# Editing a nanobody against cytidine deaminase

The target is cytidine deaminase.

Target sequence: MTDELTRVAQEAKVRAYAPYSGFRVGAALETETGQVFSGCNVENASYGLTQCAERVALGAAVAAGYRRFRRLVIVADGEGAVAPCGACRQVLGEFGAGVEVWSFGDEGKRHWALADLYPEPFSRMDLEGVRDGEQPGAGDPETMRPTS

Starting nanobody (VHH), numbered sequentially along the chain: EVQLQASGGGLVQAGGSLRLSCAASGRTVSDVDMAWFRQAPGKEREFVTAIMRIYGYRSYTDSVKGRFTISRDNAKNTVYLEMNSLKPEDTAVYYCATNNGLRFGKLDYEATYDYWGQGTQVTVSS

A model of the two together, with the target as the first chain:
Amino acid sequence: MTDELTRVAQEAKVRAYAPYSGFRVGAALETETGQVFSGCNVENASYGLTQCAERVALGAAVAAGYRRFRRLVIVADGEGAVAPCGACRQVLGEFGAGVEVWSFGDEGKRHWALADLYPEPFSRMDLEGVRDGEQPGAGDPETMRPTS
Amino acid sequence: EVQLQASGGGLVQAGGSLRLSCAASGRTVSDVDMAWFRQAPGKEREFVTAIMRIYGYRSYTDSVKGRFTISRDNAKNTVYLEMNSLKPEDTAVYYCATNNGLRFGKLDYEATYDYWGQGTQVTVSS
């Protein structure tokens, strides 16, 4: 393992809490300024409370004051690389679709731009039937960042 | 209101292949875990394979690894079981099952799944 993000994701994976599936996933999320945040999946008996690895990593990054990201690495058990879950595609897309995603299994790897993973994103208009042009803006509403 | 329709069973010679289908209504197959179980005559129903909604993770019982593949077609709201290199011991009624997406249970436990199809017979002749 020669890539720092992959190493961080692999270390996070081994700490995953996955008693129901046995399937461990680790994630490393890099900010545009080079900070790295990690996460692993945390399963819950209430399925809707299960946290995917990439959401945990994103939560850590946002809690530290970072909202702009450039790379995501996912490492998972099993031979094949997995794509980010559908909920995580939407959640990450909130912060910009320019994130590059790499995913590694034991034998396989896959790469995407995040925008290619959700060609028809879930939106307020799809739920409420509002007109085009009334969708919420995609701006960055905050300017605070840690100096770390 | 959740209904699962399993089909595609039949008689096949050992070494042959078969594809089972499980068409779902009342649930979107990508929003739930989907599983196949099987029951041979005189035996308890046993776990075969599952596809998890999160990450699309696929779990297989050891006796079918490398021979069976579960897959999901979201456009048809259908889950498939591709069975290759079939053996006489694969003879069973195959059931598809799904959970309601609210409780997360172990994928190989029957109690994890809230809804069950009627089953489709697979018979493998020697």

All structures and binding effects described here are computed, not measured.

## D33R + Y55V + L102Y

Q: How does D33R + Y55V + L102Y, one edit in each CDR, compare with the starting design?

A: Predicted affinity is much lower, so the start remains the reference, meaning the best design so far. The variant has no reliable pose. In the reference, binder Tyr55 lies against target Phe23, Val25, Cys52, Glu54 and Val82, and hydrogen-bonds to target Glu54 and the Ala53 backbone. Valine is probably too short and nonpolar to do this. The other edits may also matter, since binder Asp33 and Leu102 both hydrogen-bond to target Tyr47.

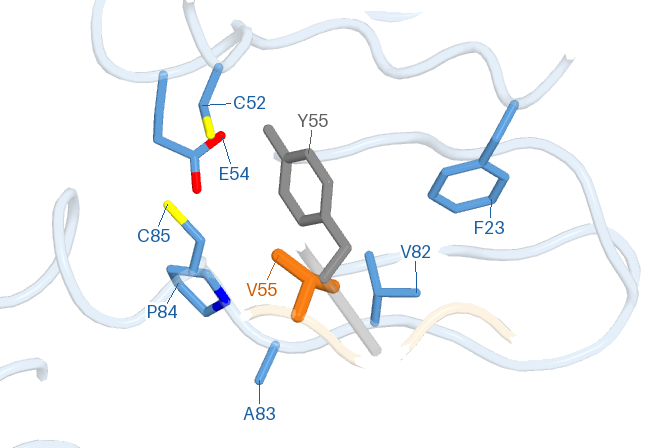
Y55V laid onto the reference pose near target Phe23, Cys52 and Glu54, with the old side chain gray, the new one orange and target residues blue. These views use one predicted model apiece and draw its polar contacts as dashes; the discussion ignores those that don't recur across predictions.

## R53F + Y57I

Q: What does R53F + Y57I do in CDR2?

A: The variant is predicted to bind far worse, and its placement is uncertain. Binder Arg53 rests against target Tyr47 in the reference, and binder Tyr57 against target Phe23. Losing the flexible, charged arginine or the flat tyrosine ring could spoil the fit to these aromatic partners.

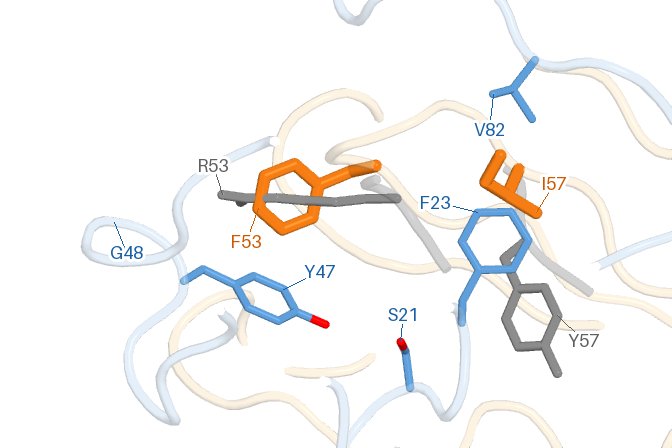
Y57I and R53F near target Phe23 and Tyr47.

## R103L + F104W

Q: How does CDR3 respond to R103L + F104W?

A: This pair comes out far behind in the prediction, without a dependable pose. Binder Arg103 only grazes the target, whereas Phe104 nestles among target Tyr20, Glu43, Ala45, Tyr47 and Thr50 and shares a backbone hydrogen bond with Ala45. Tryptophan may be too bulky for that space.

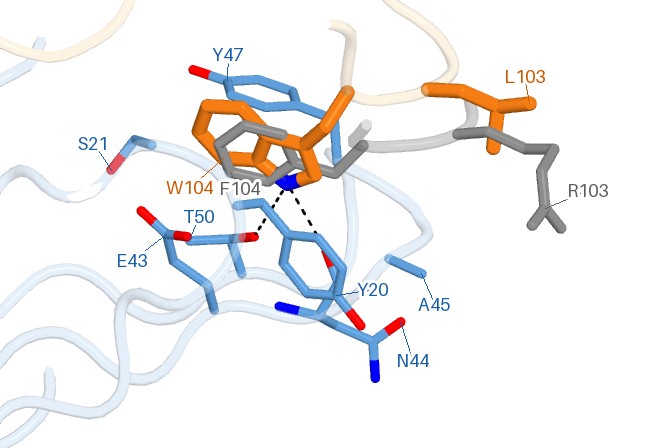
F104W and R103L near target Tyr20, Ala45 and Tyr47.

## D33M + Y55N + F104Y

Q: What follows from D33M + Y55N + F104Y?

A: Predicted affinity is far lower, and no clear binding position emerges. Methionine cannot reproduce the hydrogen bond from binder Asp33 to target Tyr47. Asparagine lacks the reach of binder Tyr55, and tyrosine adds a hydroxyl that the site around binder Phe104 may not accommodate. Any of these could contribute.

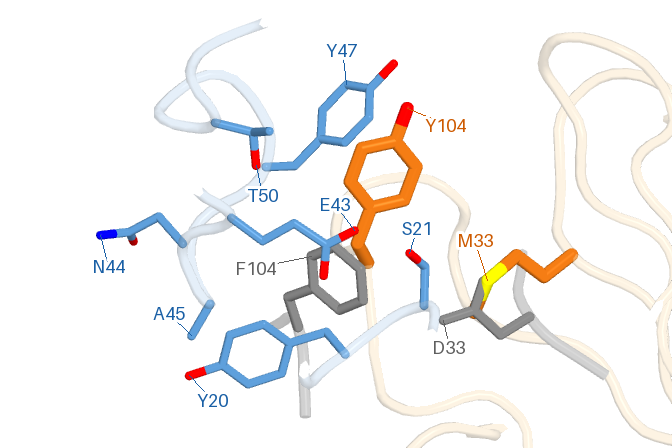
F104Y and D33M near target Glu43, Ala45 and Tyr47.

## M52T + Y55I

Q: How does the CDR2 pair M52T + Y55I fare?

A: It is predicted to bind much worse and cannot be placed with confidence. The shorter threonine may lose the contact that binder Met52 makes with target Ser21. Isoleucine at binder position 55 is hydrophobic but, like valine, has neither ring nor hydroxyl to offer target Phe23 and Glu54.

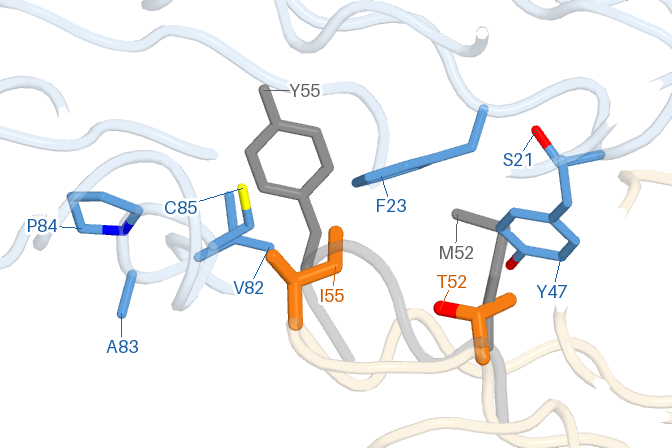
Y55I and M52T laid onto the reference pose near target Ser21, Phe23 and Val82.

## I54Y + Y57H + L102E

Q: What happens with I54Y + Y57H + L102E, across CDR2 and CDR3?

A: The variant comes out ahead in the prediction and becomes the reference. Binder Tyr54 keeps isoleucine's contacts with target Tyr47 and Thr50, extends to Glu43 and Cys52, and hydrogen-bonds to Asn41. Binder His57 still meets target Phe23. Binder Glu102 retains the backbone-to-backbone hydrogen bond with target Tyr47, which needs no particular side chain.

The pose also shifts. Binder Tyr55 gains target Pro84 and binder Phe104 gains target Ser21, while binder Asp33 loses its hold on Tyr47 and binder Leu107 leaves Ser21. The longer reach of Tyr54 is a plausible source of the gain, but it is not tested alone.

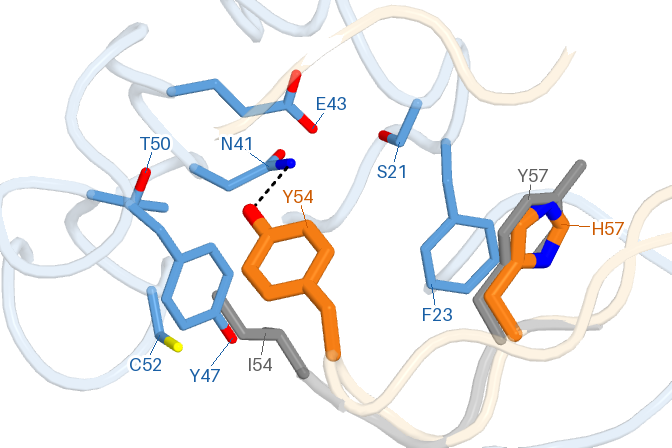
I54Y and Y57H near target Phe23, Asn41, Tyr47 and Cys52.

## R53S + Y54L + F104L

Q: How does R53S + Y54L + F104L compare with the new reference?

A: Predicted affinity is much lower, with no trustworthy pose. All the replaced binder residues lie against target Tyr47, and each becomes smaller, which probably leaves its ring poorly covered. Leucine at binder position 54 also cannot hydrogen-bond to target Asn41 as tyrosine does.

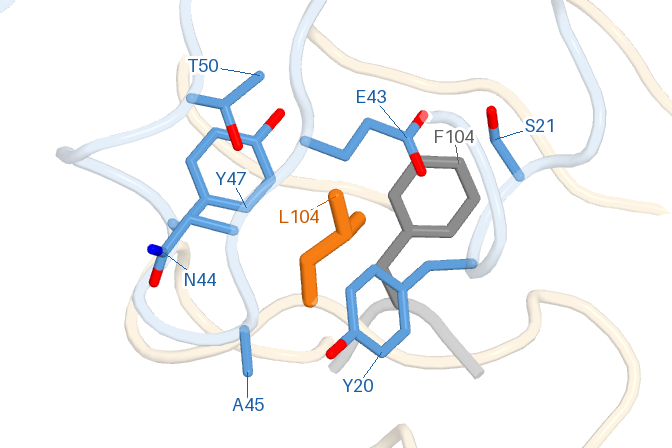
F104L near target Tyr20, Ala45 and Tyr47.

## R53K + G105V

Q: What is the effect of R53K in CDR2 with G105V in CDR3?

A: The prediction puts this variant far behind and leaves its pose unresolved. Lysine keeps the charge of binder Arg53 but lacks its flat guanidinium group, which may suit target Tyr47. Binder Gly105 only brushes target Tyr20, yet a branched valine could restrict the loop beside Phe104.

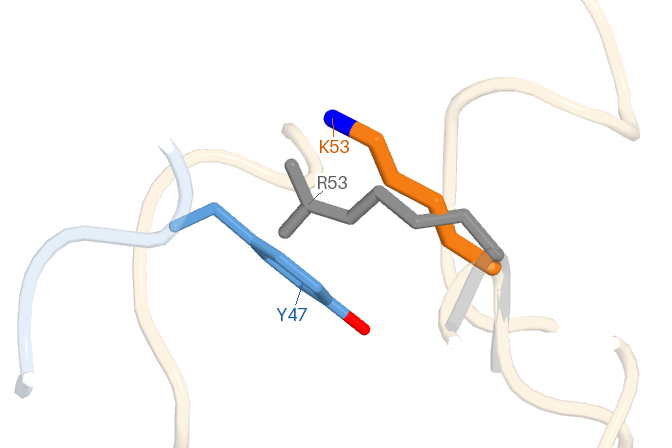
R53K beside target Tyr47.

## Y55L + F104L + G105T

Q: Where does Y55L + F104L + G105T leave the design?

A: It is predicted to bind far worse, and no convincing complex forms. Binder Tyr55 and Phe104 both make broad contact, around target Phe23 and Ala45 respectively, and leucine probably fills neither site as a ring does. Threonine may also stiffen the loop at binder position 105.

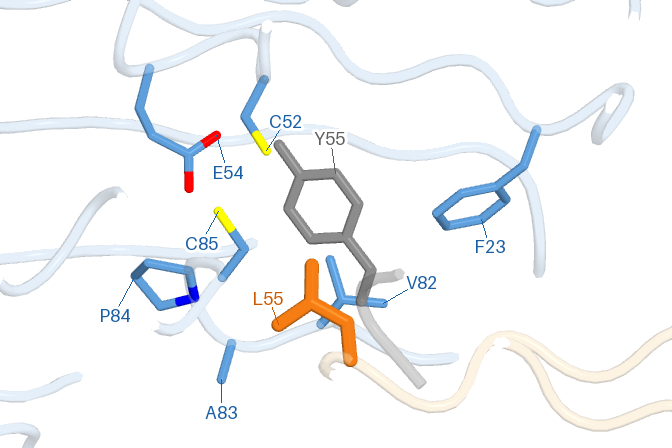
Y55L laid onto the reference pose near target Phe23, Glu54 and Pro84.

## Y55F + F104M

Q: What does the prediction make of Y55F + F104M?

A: Predicted affinity is again far lower, and the pose is unreliable. Phenylalanine keeps the ring of binder Tyr55 but drops the hydroxyl, the likely partner of target Glu54 and the Ala53 backbone. That suggests the hydroxyl matters, although replacing binder Phe104 with flexible methionine could equally explain the result.

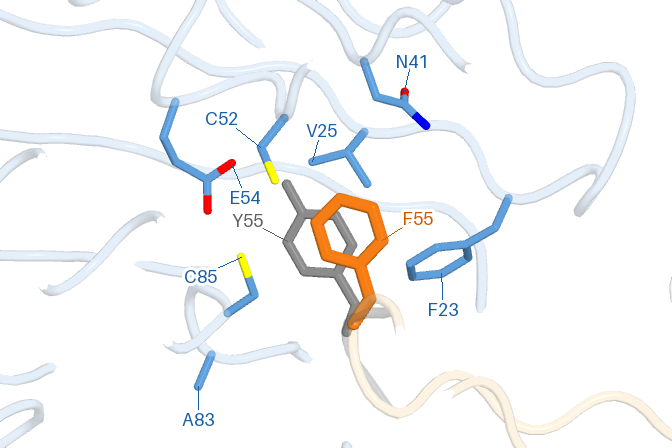
Y55F near target Phe23, Cys52, Ala53 and Glu54.

## Y54Q + Y55H + R103F

Q: How does Y54Q + Y55H + R103F perform?

A: It comes out well behind in the prediction, a large loss with no secure placement. Glutamine and histidine can hydrogen-bond, but both are shorter than the binder tyrosines they replace and may miss target Asn41 and Glu54. The effect of changing binder Arg103, which only skims target Ala45 and Tyr47, cannot be separated.

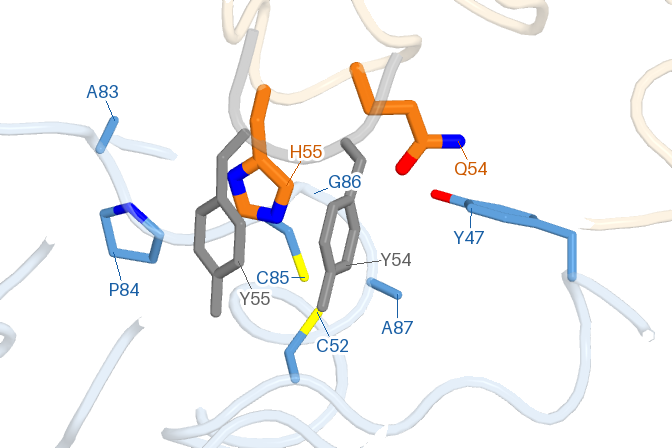
Y55H and Y54Q laid onto the reference pose near target Tyr47, Cys52 and Pro84.

## Y54H + L107R

Q: What comes of Y54H in CDR2 with L107R in CDR3?

A: The variant is predicted to bind much worse, and its position is in doubt. Histidine is smaller and more polar than binder Tyr54, so it may fit less well among target Tyr47, Thr50 and Cys52. Arginine also brings a charge to where binder Leu107 lightly touches target Tyr20.

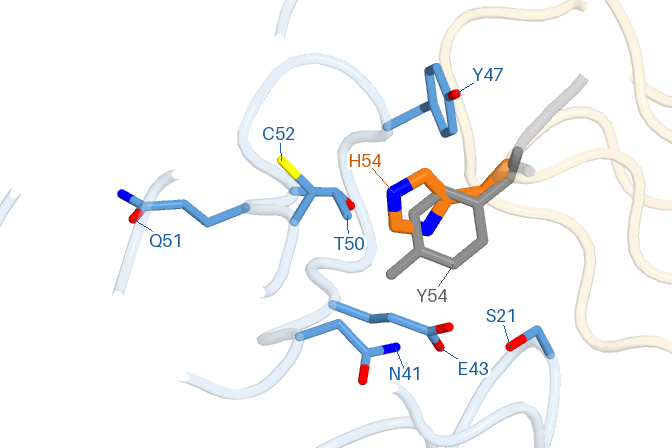
Y54H near target Asn41, Tyr47, Thr50 and Cys52.

## R53S + G105I

Q: How does the design respond to R53S + G105I?

A: Predicted affinity is far lower, without a well-defined pose. Serine is probably too short to cover target Tyr47 as binder Arg53 does, and isoleucine may crowd the loop at binder position 105. As with R53K + G105V, either position could be responsible.

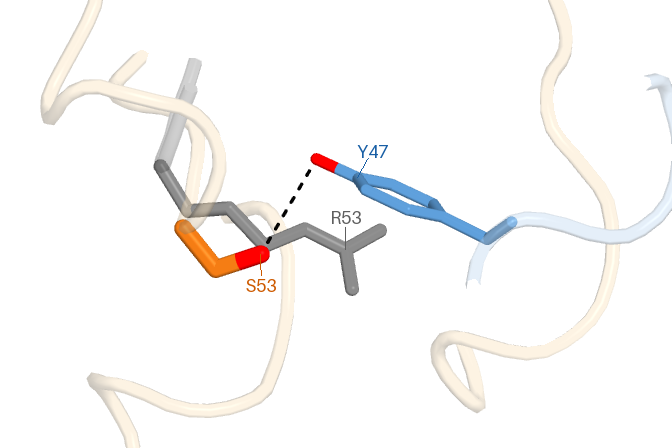
R53S beside target Tyr47.

## R53S + F104L + T112Q

Q: What about R53S + F104L + T112Q, which reaches further along CDR3?

A: This variant finishes far behind in the prediction, with no credible pose. Binder Thr112 makes no lasting contact with the target, so suspicion falls on the other edits. Both shrink binder side chains next to target Tyr47, and both also appear in R53S + Y54L + F104L.

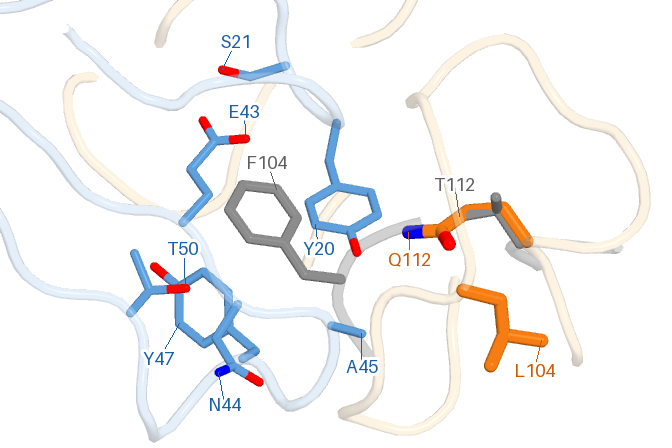
F104L and T112Q laid onto the reference pose near target Tyr20, Ala45 and Tyr47.

## Y55I + L107M

Q: How does Y55I + L107M turn out?

A: It is predicted to bind far worse, and where it sits is unclear. Methionine is a mild change for binder Leu107, at the edge of the interface. The likelier cause is losing binder Tyr55, with its hydrogen bonds to target Ala53 and Glu54, as also happens in M52T + Y55I.

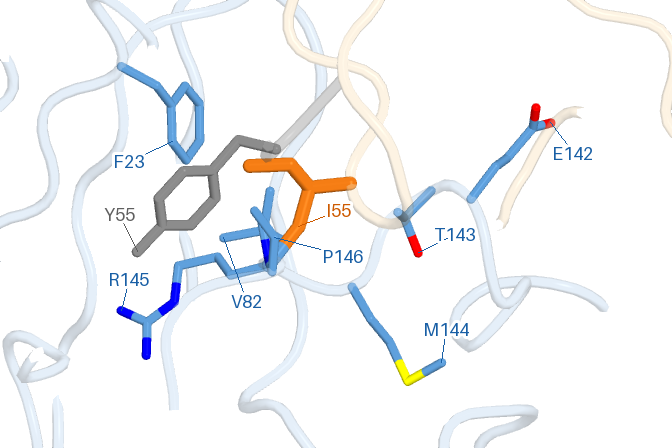
Y55I with target Phe23, Val82 and the stretch from Glu142 to Pro146.

## M52L + G56D

Q: What does M52L + G56D do in CDR2?

A: Predicted affinity is higher, and both edits enter the reference. Binder Leu52 only grazes target Ser21 and Tyr47, whereas methionine rested against Ser21. Binder Asp56, like the glycine before it, has no persistent target contact. Elsewhere, binder Leu107 regains target Ser21. These small changes do not clearly explain the gain, which might come from a steadier CDR2 loop.

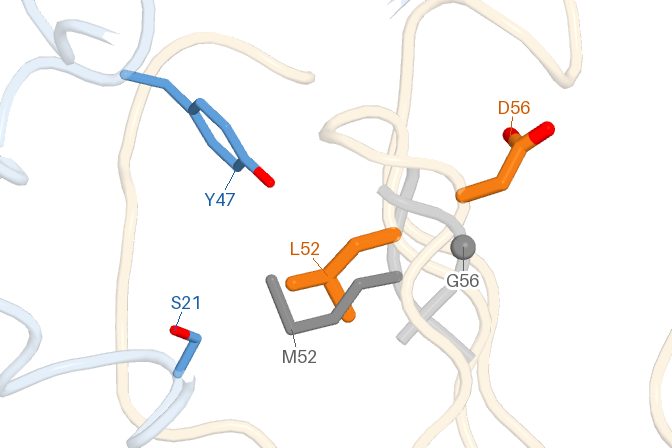
M52L and G56D near target Ser21 and Tyr47.

## L52M + D114A

Q: What follows from L52M in CDR2 with D114A in CDR3?

A: The variant is predicted to bind much worse, so the reference stands. Binder Met52 recovers its contact with target Ser21, and neither Asp114 nor Ala114 in the binder touches the target consistently. The contacts do not account for the loss, especially since earlier references carry Met52.

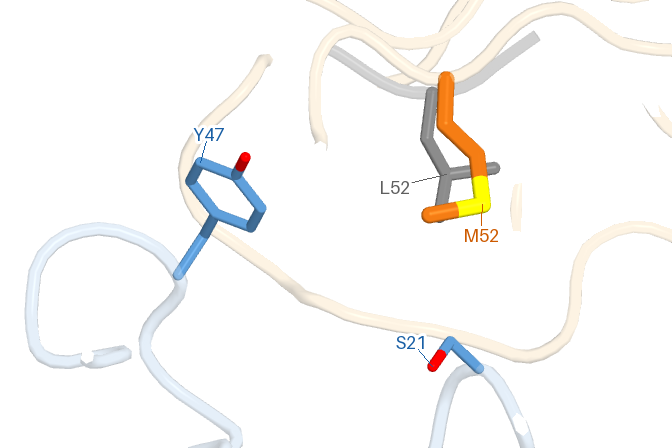
L52M near target Ser21 and Tyr47.

## D33L + D114A

Q: What follows from D33L in CDR1 with D114A in CDR3?

A: This pair comes out ahead in the prediction, and both edits are kept. In the reference, binder Asp33 again touches and hydrogen-bonds to target Tyr47. Leu33 gives up the bond but keeps the contact, and its nonpolar surface may suit the ring. The backbone of binder Arg53 now hydrogen-bonds to Tyr47, and binder Tyr54 bonds to the Tyr47 backbone. Meanwhile Tyr54 loses target Asn41 and Glu43, and binder Phe104 loses target Ser21.

Binder Ala114 still makes no regular contact. Because D114A appears in both a loss and a gain, its partner edit seems to matter, though its own effect is unknown.

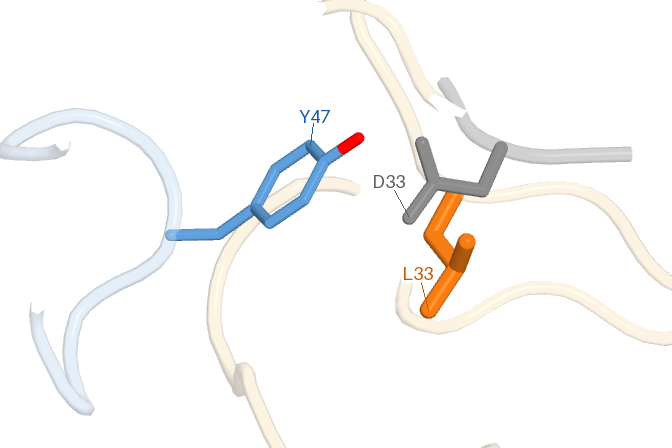
D33L beside target Tyr47.

## The resulting design

The best design overall carries D33L + M52L + I54Y + G56D + Y57H + L102E + D114A. It is predicted to bind far better than the start, and its interface is modelled with confidence.

Final sequence: EVQLQASGGGLVQAGGSLRLSCAASGRTVSDVLMAWFRQAPGKEREFVTAILRYYDHRSYTDSVKGRFTISRDNAKNTVYLEMNSLKPEDTAVYYCATNNGERFGKLDYEATYAYWGQGTQVTVSS

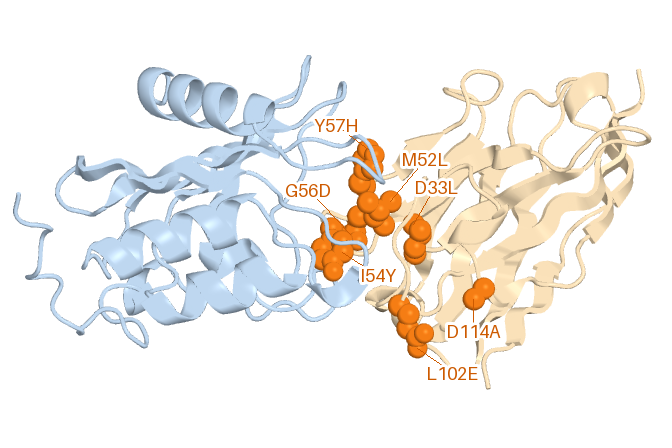
The whole final complex, with the target pale blue, the binder pale orange and side chains that differ from the start as orange spheres.

## What this target wants from a binder

Because edits always come in groups, these preferences are inferred from patterns.

The predictions favor keeping binder Tyr55 and Phe104. The Tyr55 ring lies among target Phe23, Val25, Cys52, Val82, Pro84 and Cys85, with hydrogen bonds to target Glu54 and the Ala53 backbone. Phe104 supplies a plain aromatic ring against target Tyr20, Glu43, Asn44, Ala45 and Tyr47, anchored by a backbone bond to Ala45.

They also favor surrounding target Tyr47 with binder leucine at 33, arginine at 53 and tyrosine at 54, plus the backbone of position 102, where glutamate is accepted. At the edges, a ring at binder position 57 meets target Phe23, and binder Leu107 meets target Ser21. Binder Leu52 and Asp56 are favored together despite little direct contact.

The predictions argue against replacing binder Arg53, Tyr55 or Phe104, even with close relatives, against shrinking Tyr54, and against branched side chains in place of Gly105. Every variant containing such an edit has much lower predicted affinity.